# A nanobody interface with a PemK/MazF family toxin

The target was a type II toxin-antitoxin system PemK/MazF family toxin from Chloroflexota.

Target sequence: MPSTTIYKQGDILLVPFPYTDQSAIKRRPAVVLSSETYNRLHPDIILAPITSQITNRPDEVSLVDWQTAGLLKPGVVKPILSSFDATLVRRQLGKLSANDLQAVRAMFAQILDLNP

Starting nanobody, numbered sequentially along the chain: QVQLVESGGGSVQAGGSLRLSCAASGTTSNIDTMGWFRQAPGKEREGVAALYTDDGSTYYADSVKGRFTVSLDNAKNTVYLQMNSLKPEDTALYYCAARTKDVDSSGHRDFYLYWGQGTQVTVSA

Predicted complex (target, then binder):
């Protein structure tokens, strides 16, 4: 059966995110940043990875509501963007709370120099 | 609504085994995940194990890999946690969790998380 799932900004997906070792691909949690309109019109989605390594850096977002978001341990959204074919999504783990999504949006707006 | 009833907790010496059970009742048809969390005194609640109902895939915390096994009896809507080679650091209140997934006609998903009351596991040296 073909997938008809349209992901939304804030959805947390399990994807093959190869940012740490290009010779081996690990499946990692990642948050959808691309808009629903973009995701509907394109085969790709734009994601940022989530790691359990808590570093408290100002260009990262520590998730407050990680349990309800579907994570097994506290997570940090890294300031990294990658484009993935939606067919590579292993599963949806959950979605960010409104407050955590707002923090992630603010972080990316800052680092990408969007909105003053 | 989903109700969760845990059982199987207790006291055991290090190296021993316990099997926890969690029965789900109520509106169970859209449960997409069942699993276990634990909370030790003075620590945050942490995920222990999860099982996805669609394909039976499982996930474990690093601290329990190779010692704990999560399994599901679909006919009874019951998830189990087999805990072998128990250590004093496994002492905690163990919570069953179930997550339901509602999918609308556009494929958008809503998740609702349900918790049991917890069952105590105590491992003495």
């Amino acid at each position: 059966m073909p997938s008809t799932t349209i992901y939304k900004q804030g959805d947390i997906l399990l994807v093959p995110f190869p940012y740490t070792d290009q010779s081996a691909i690990k499946r990692r949690p990642a948050v959808v940043l691309s808009s629903e309109t973009y995701n509907r019109l394109h085969p790709d989605i734009i994601l940022a990875p989530i790691t359990s390594q808590i570093t408290n850096r100002p260009d990262e977002v520590s998730l407050v509501d990680w349990q309800t978001a579907g994570l097994l341990k506290p997570g940090v959204v890294k300031p990294i963007l990658s484009s993935f074919d939606a067919t590579l999504v292993r599963r949806q783990l959950g979605k960010l709370s409104a407050n955590d999504l707002q923090a992630v949006r603010a972080m990316f707006a800052q680092i990408l120099d969007l909105n003053p | 609504q989903v109700q969760l009833v845990e059982s199987g907790g207790g006291s055991v010496q290090a190296g021993g085994s316990l099997r926890l059970s969690c029965a789900a009742s109520g509106t169970t048809s859209n449960i997409d995940t069942m699993g276990w969390f634990r909370q030790a005194p003075g620590k945050e609640r942490e995920g222990v194990a999860a099982l996805y109902t669609d394909d039976g895939s499982t996930y474990y915390a690093d601290s329990v890999k190779g010692r704990f096994t999560v399994s599901l009896d679909n006919a009874k809507n019951t998830v189990y946690l087999q805990m072998n080679s128990l250590k004093p650091e496994d002492t905690a209140l163990y919570y069953c969790a179930a997550r339901t997934k509602d999918v609308d006609s556009s494929g958008h998903r809503d998740f609702y998380l349900y918790w049991g009351q917890g069952t105590q596991v105590t491992v003495s040296a």

All structures and binding outcomes described here were predicted by computer, and none was measured.

## The CDR2 and CDR3 loops

The first candidate carried arginine in place of the binder's Tyr59, in CDR2, and glutamate in place of Arg109, in CDR3. The starting design could not be placed reliably on the target, so neither original residue had known partners. Predicted binding was weaker. The candidate's position was also uncertain, leaving no contacts to explain the result, and the starting design remained the baseline.

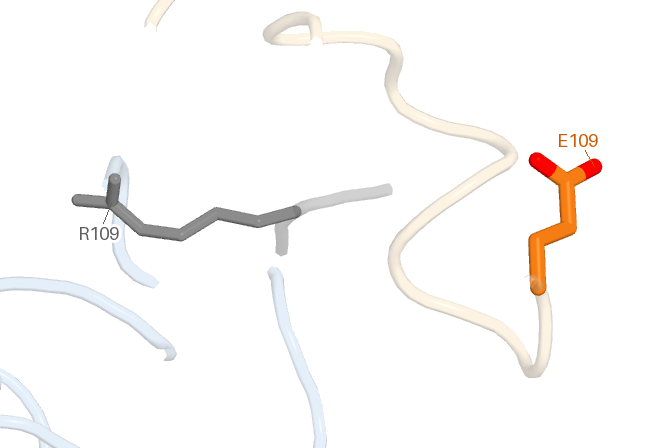
Glutamate in place of Arg109, with no target residue near enough to draw; close-ups show old side chains in gray, new ones in orange and target residues in blue. The close-ups each come from a single predicted structure, whose polar contacts are dashed; some don't hold up in repeat predictions, and the text doesn't count them.

Two CDR2 edits followed, histidine in place of Tyr52 and phenylalanine in place of Tyr59, again at positions without established contacts. The calculation disfavored the pair. No dependable binding mode emerged to show why, and both were dropped.

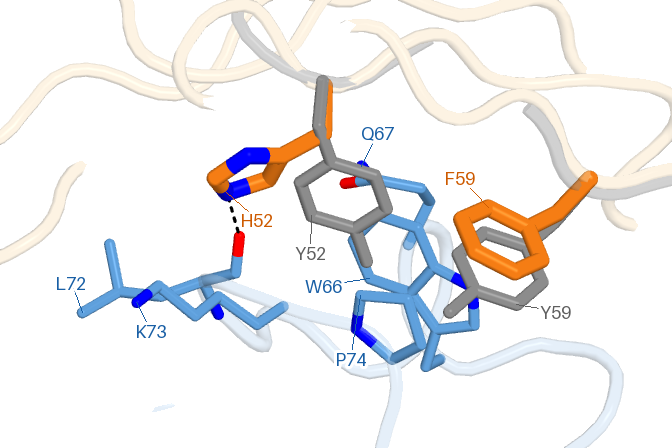
Histidine in place of Tyr52 and phenylalanine in place of Tyr59, with the target's Trp66, Gln67, Leu72, Lys73 and Pro74.

The next candidate had glutamate in place of Ser57, in CDR2, and tyrosine in place of Arg109, neither original having an assignable partner. It was predicted to bind more tightly and became the baseline. A defined complex now appeared, in which Glu57 formed salt bridges with the target's Arg27, Arg90 and Arg91, while Tyr109 grazed the target's Thr5, Gln92 and Lys95. An acid plausibly suited that arginine cluster, although removing a positive charge at 109 may also have helped.

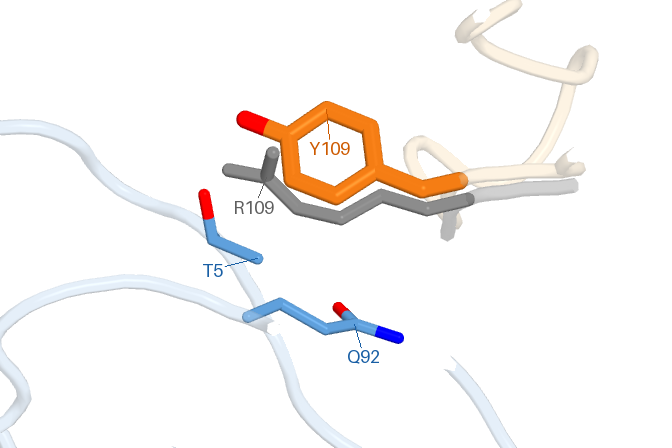
Tyrosine in place of Arg109, with the target's Thr5 and Gln92.

Within CDR3, arginine was put in place of His108 and glutamine in place of Leu113. The histidine had rested against the target's Lys8 and hydrogen-bonded to its Glu36, and the leucine had lightly touched the target's Gln67 and Thr68. Predicted affinity decreased sharply, and the edits were discarded. The nanobody no longer had a reliable position. Arginine might have paired with Glu36, but its length and its charge beside Lys8 may have counted against it, as may the loss of the nonpolar leucine.

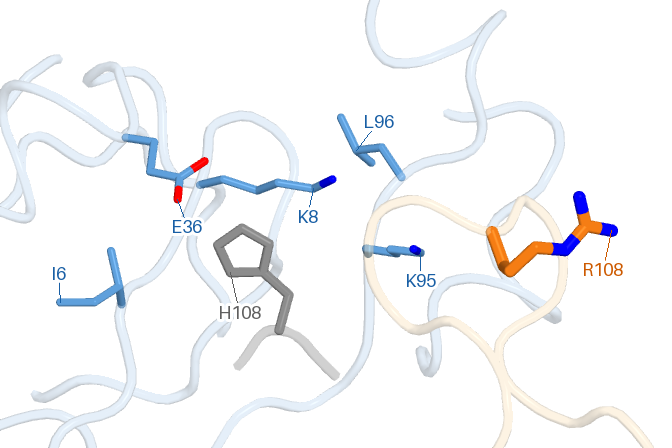
Arginine in place of His108, overlaid on the earlier complex, with the target's Ile6, Lys8, Glu36, Lys95 and Leu96.

## CDR1 and the span of CDR3

One candidate differed only by arginine in place of Thr33, a CDR1 residue with no persistent target contact. Predicted binding was much stronger, and this became the baseline. Arg33 hydrogen-bonded to the backbone of Gly70 in a target loop. Its long side chain probably bridged a gap that threonine could not, bringing a hydrogen-bond donor within reach of the main chain.

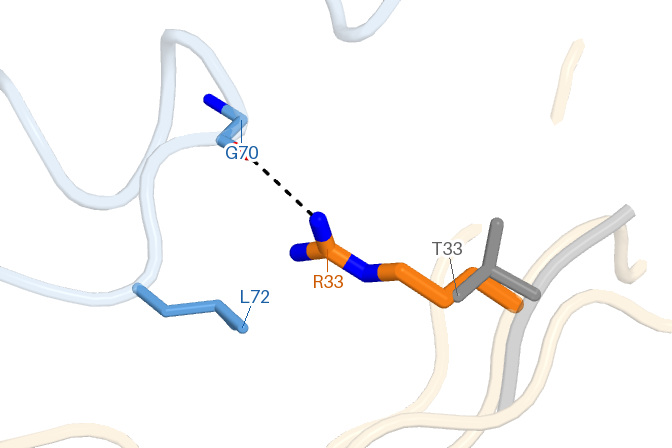
Arginine in place of Thr33, with the target's Gly70 and Leu72.

Tryptophan in place of Asp102 was combined with lysine in place of Tyr112, at two CDR3 positions that did not regularly meet the target. The calculation favored this candidate, and both edits were carried forward. Neither new residue made a lasting contact either. Elsewhere, the binder's His108 gained packing against the target's Glu36, and Tyr109 lost a backbone hydrogen bond to the target's Lys95. The loop may have shifted, but the contacts did not explain the gain.

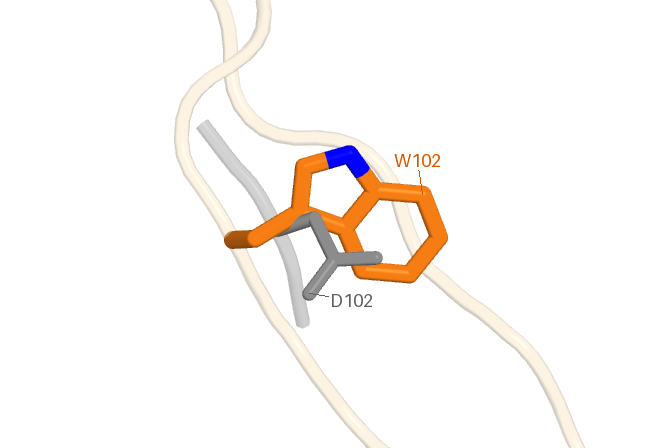
Tryptophan in place of Asp102, with no target residue near enough to draw.

Another CDR3 pair was histidine in place of Arg99, which had hydrogen-bonded to the backbone of the target's Leu93, and proline in place of Gly107, which had no consistent partner. The candidate was predicted to bind far more weakly and was set aside. His99 only brushed the target's Gly70 and Leu93, and Pro107 its Thr5 and Ile6, although the binder's His108 gained a hydrogen bond to the Ile6 backbone. Histidine was probably too short to replace the arginine, and proline may also have strained the loop.

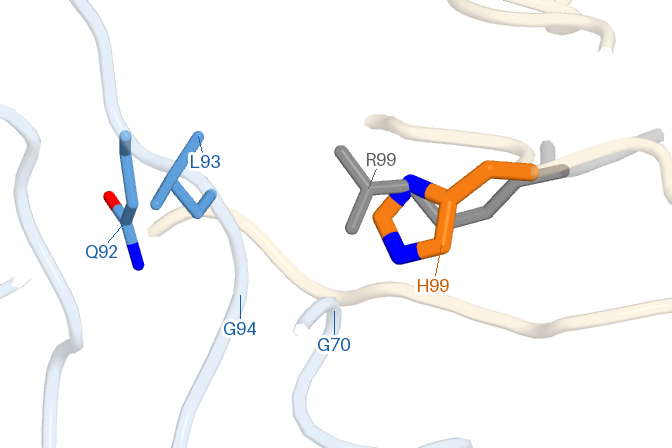
Histidine in place of Arg99, with the target's Gly70, Gln92, Leu93 and Gly94.

Asparagine in place of the uninvolved Gly107 was then tested with leucine in place of Tyr109, which by now lay against the target's Thr5 and Gln92. Predicted affinity was essentially unchanged, so the baseline stood. Leu109 kept both contacts, and Asn107 formed a main-chain hydrogen bond with the backbone of the target's Ile6. Position 109 appeared not to need a ring, and the added bond brought no evident net benefit.

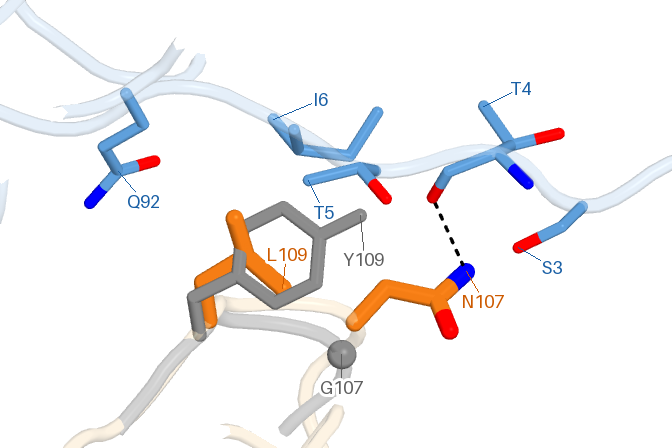
Leucine in place of Tyr109 and asparagine in place of Gly107, with the target's Ser3, Thr4, Thr5, Ile6 and Gln92.

A further candidate had lysine in place of Arg33, the partner of the target's Gly70 backbone, and tyrosine in place of Gly107, which lacked a stable contact. It was strongly disfavored by the calculation and was not kept. No trustworthy binding mode remained. Lysine preserves charge but lacks arginine's flat, multiply donating end group, while tyrosine may have crowded the target's N-terminal segment; either could have been responsible.

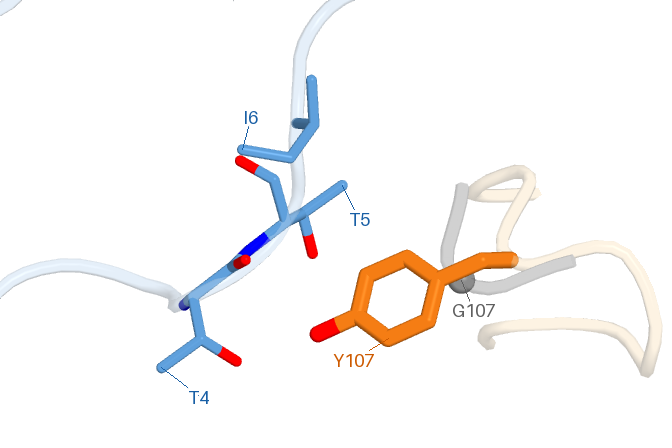
Tyrosine in place of Gly107, overlaid on the earlier complex, with the target's Thr4, Thr5 and Ile6.

## CDR3 and the surrounding surface

Tryptophan in place of Asp110 altered a CDR3 residue that had formed a salt bridge with the target's Lys95. Predicted affinity decreased, and the aspartate was retained. Trp110 packed against the same lysine, and the binder's Gly107 gained a backbone hydrogen bond with the target's Ile6. Neither apparently made up for the lost charge pairing.

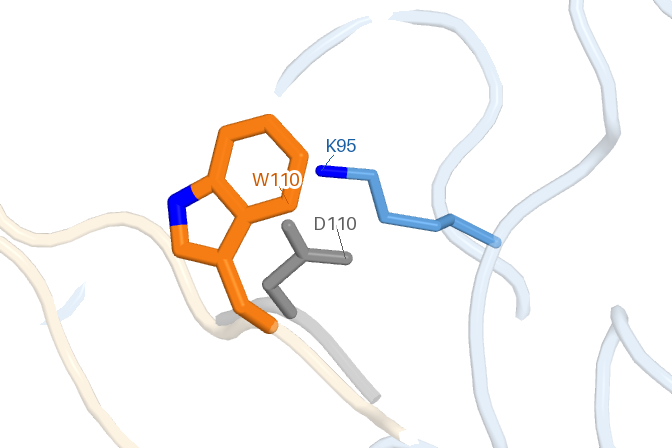
Tryptophan in place of Asp110, with the target's Lys95.

Leucine was introduced both in place of Tyr59, which had just reached the target's Leu72, and in place of His108, which had engaged the target's Lys8 and Glu36. Predicted binding was far weaker, and the baseline was unchanged. Leu59 packed on Leu72, but the binder's Ala50 lost its contact there, and Leu108 retained only Lys8. Leucine's side chain cannot hydrogen-bond to Glu36, a likely cost, although the two edits could not be separated.

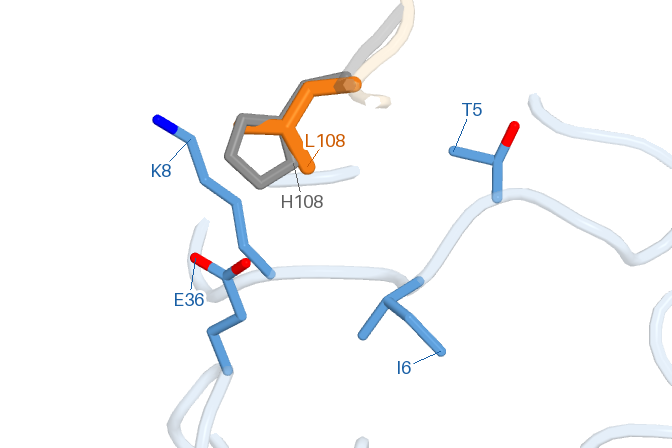
Leucine in place of His108, with the target's Thr5, Ile6, Lys8 and Glu36.

The following candidate had threonine in place of Phe111, whose CDR3 ring had lain on the target's Gln92 and Gly94. It was predicted to bind much more weakly and was rejected. Thr111 made only a glancing contact with the target's Thr68, while the binder's Tyr109 picked up Gly94. Glycine leaves a strand's backbone exposed, and a broad ring probably covered that surface as a small polar side chain could not.

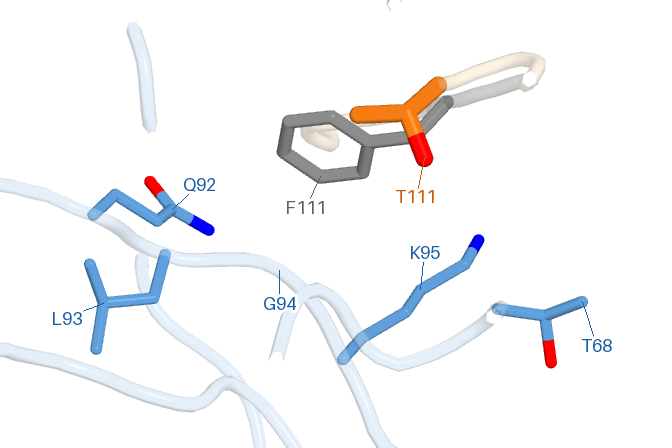
Threonine in place of Phe111, with the target's Thr68, Gln92, Leu93, Gly94 and Lys95.

## CDR2 and CDR3 positions 108 and 109

In CDR2, glutamine in place of Tyr52 accompanied tryptophan in place of Asp55. The tyrosine had packed on the target's Arg91, and the aspartate had formed salt bridges with its Arg90 and Arg91. Predicted affinity decreased markedly, so neither edit was adopted. Gln52 scarcely reached Arg91, and Trp55 leaned on it without offering a countercharge. The binder's Phe37 and Leu113 also lost their packing on the target's Leu72 and Gln67, respectively, suggesting that disruption at the arginines had spread across the interface.

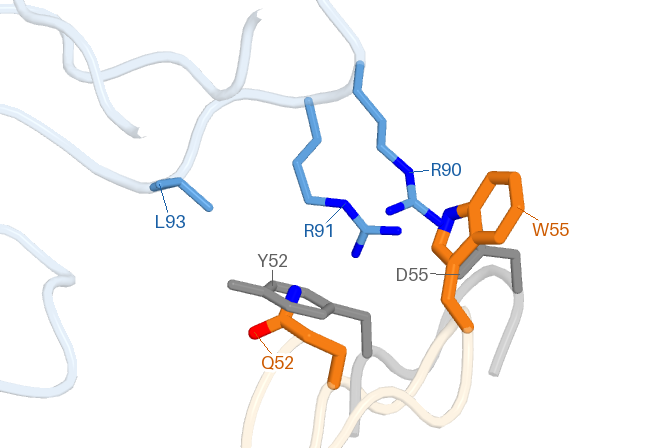
Tryptophan in place of Asp55 and glutamine in place of Tyr52, with the target's Arg90, Arg91 and Leu93.

Phenylalanine in place of Tyr109 removed the hydroxyl from the ring lying against the target's Thr5 and Gln92. The calculation showed no clear preference, and tyrosine stayed. Phe109 made the same contacts, implying that the hydroxyl contributed little.

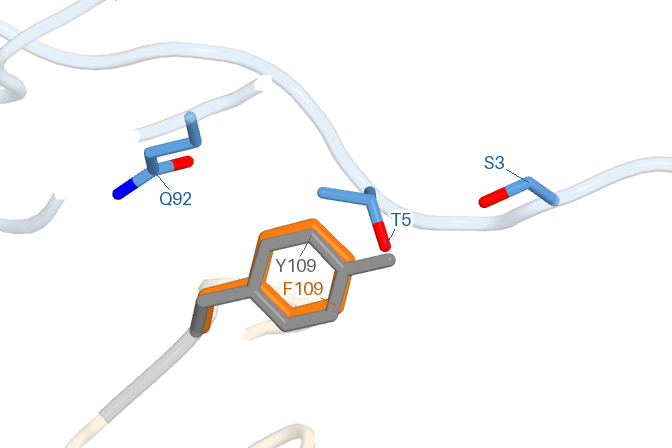
Phenylalanine in place of Tyr109, with the target's Ser3, Thr5 and Gln92.

Asparagine in place of Tyr59 was tested alone, at the binder's marginal contact with the target's Leu72. Predicted binding was about the same, and the baseline held. Asn59 packed on Leu72, as leucine had. The tyrosine therefore seemed dispensable, casting more suspicion on the partner edits in earlier candidates that changed this position.

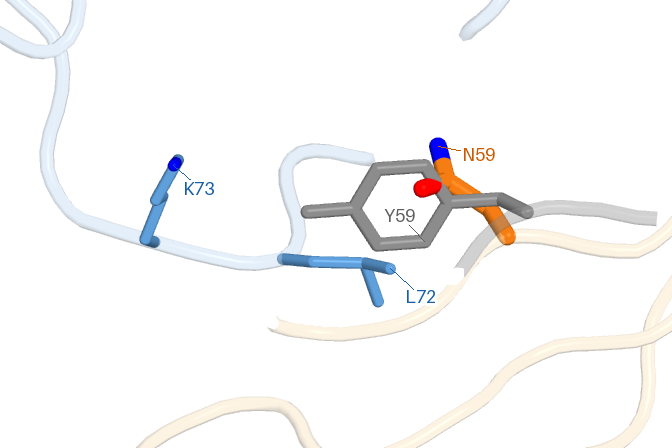
Asparagine in place of Tyr59, with the target's Leu72 and Lys73.

Tryptophan in place of His108 was paired with arginine in place of Tyr109. The originals had contacted the target's Lys8 and Glu36, and its Thr5 and Gln92, respectively. The calculation disfavored the candidate, which was dropped. Trp108 packed on both of histidine's partners but lacked the hydrogen bond to Glu36. Arg109 packed on Thr5 and hydrogen-bonded to the target's Gln92 and Ile6 backbone. The lost bond, or added positive charge near a basic surface, may have outweighed these new contacts.

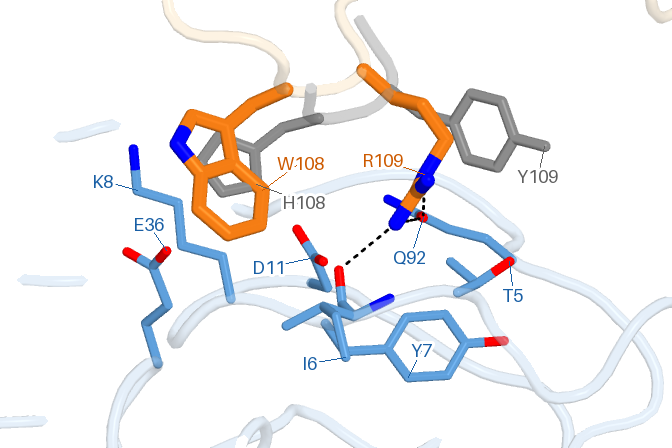
Arginine in place of Tyr109 and tryptophan in place of His108, with the target's Thr5, Ile6, Tyr7, Lys8, Asp11, Glu36 and Gln92.

## The interface as a whole

The best design carried Arg33, Glu57, Trp102, Tyr109 and Lys112. It had a confidently modelled interface and was predicted to bind far more tightly than the starting nanobody.

Final sequence: QVQLVESGGGSVQAGGSLRLSCAASGTTSNIDRMGWFRQAPGKEREGVAALYTDDGETYYADSVKGRFTVSLDNAKNTVYLQMNSLKPEDTALYYCAARTKWVDSSGHYDFKLYWGQGTQVTVSA

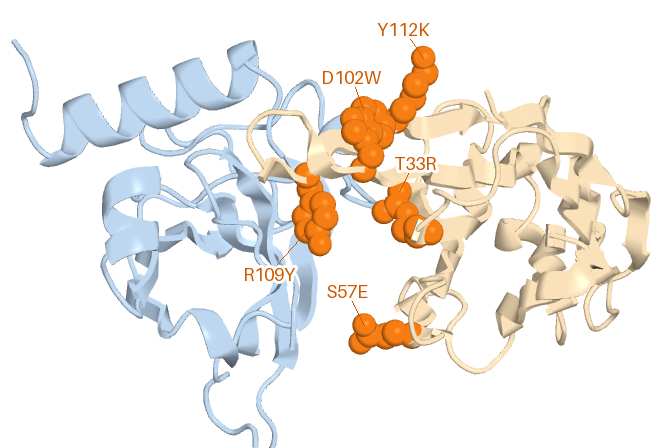
The final complex, with the target in pale blue, the binder in pale orange and side chains that differ from the start as orange spheres.

The predictions favored acidic side chains opposite the target's basic strand residues. The binder's Asp55 and Glu57 paired with Arg90 and Arg91, Asp54 with Arg91, and Asp110 with Lys95. Aromatic rings complemented these charges, with the binder's Tyr52 on Arg91 and Phe111 on Gln92 and Gly94. Long donors suited the target's exposed backbone, which the binder's Arg33 reached at Gly70 and Arg99 at Leu93. Around them, the binder's Phe37, Gly47 and Ala50 engaged the target's Leu72, while Leu113 and Trp115 rested on its Gln67.

On the binder, the calculation preferred histidine at 108, hydrogen-bonded to the target's Glu36, though every replacement there came with a second edit. Position 109 accommodated tyrosine, phenylalanine or, alongside Asn107, leucine, and position 59 accepted asparagine. The predictions argued against replacing the salt-bridging acids with bulk, shrinking Phe111 or shortening the arginines at 33 and 99, with the clearest evidence coming from the single edits at 110, 111 and 33.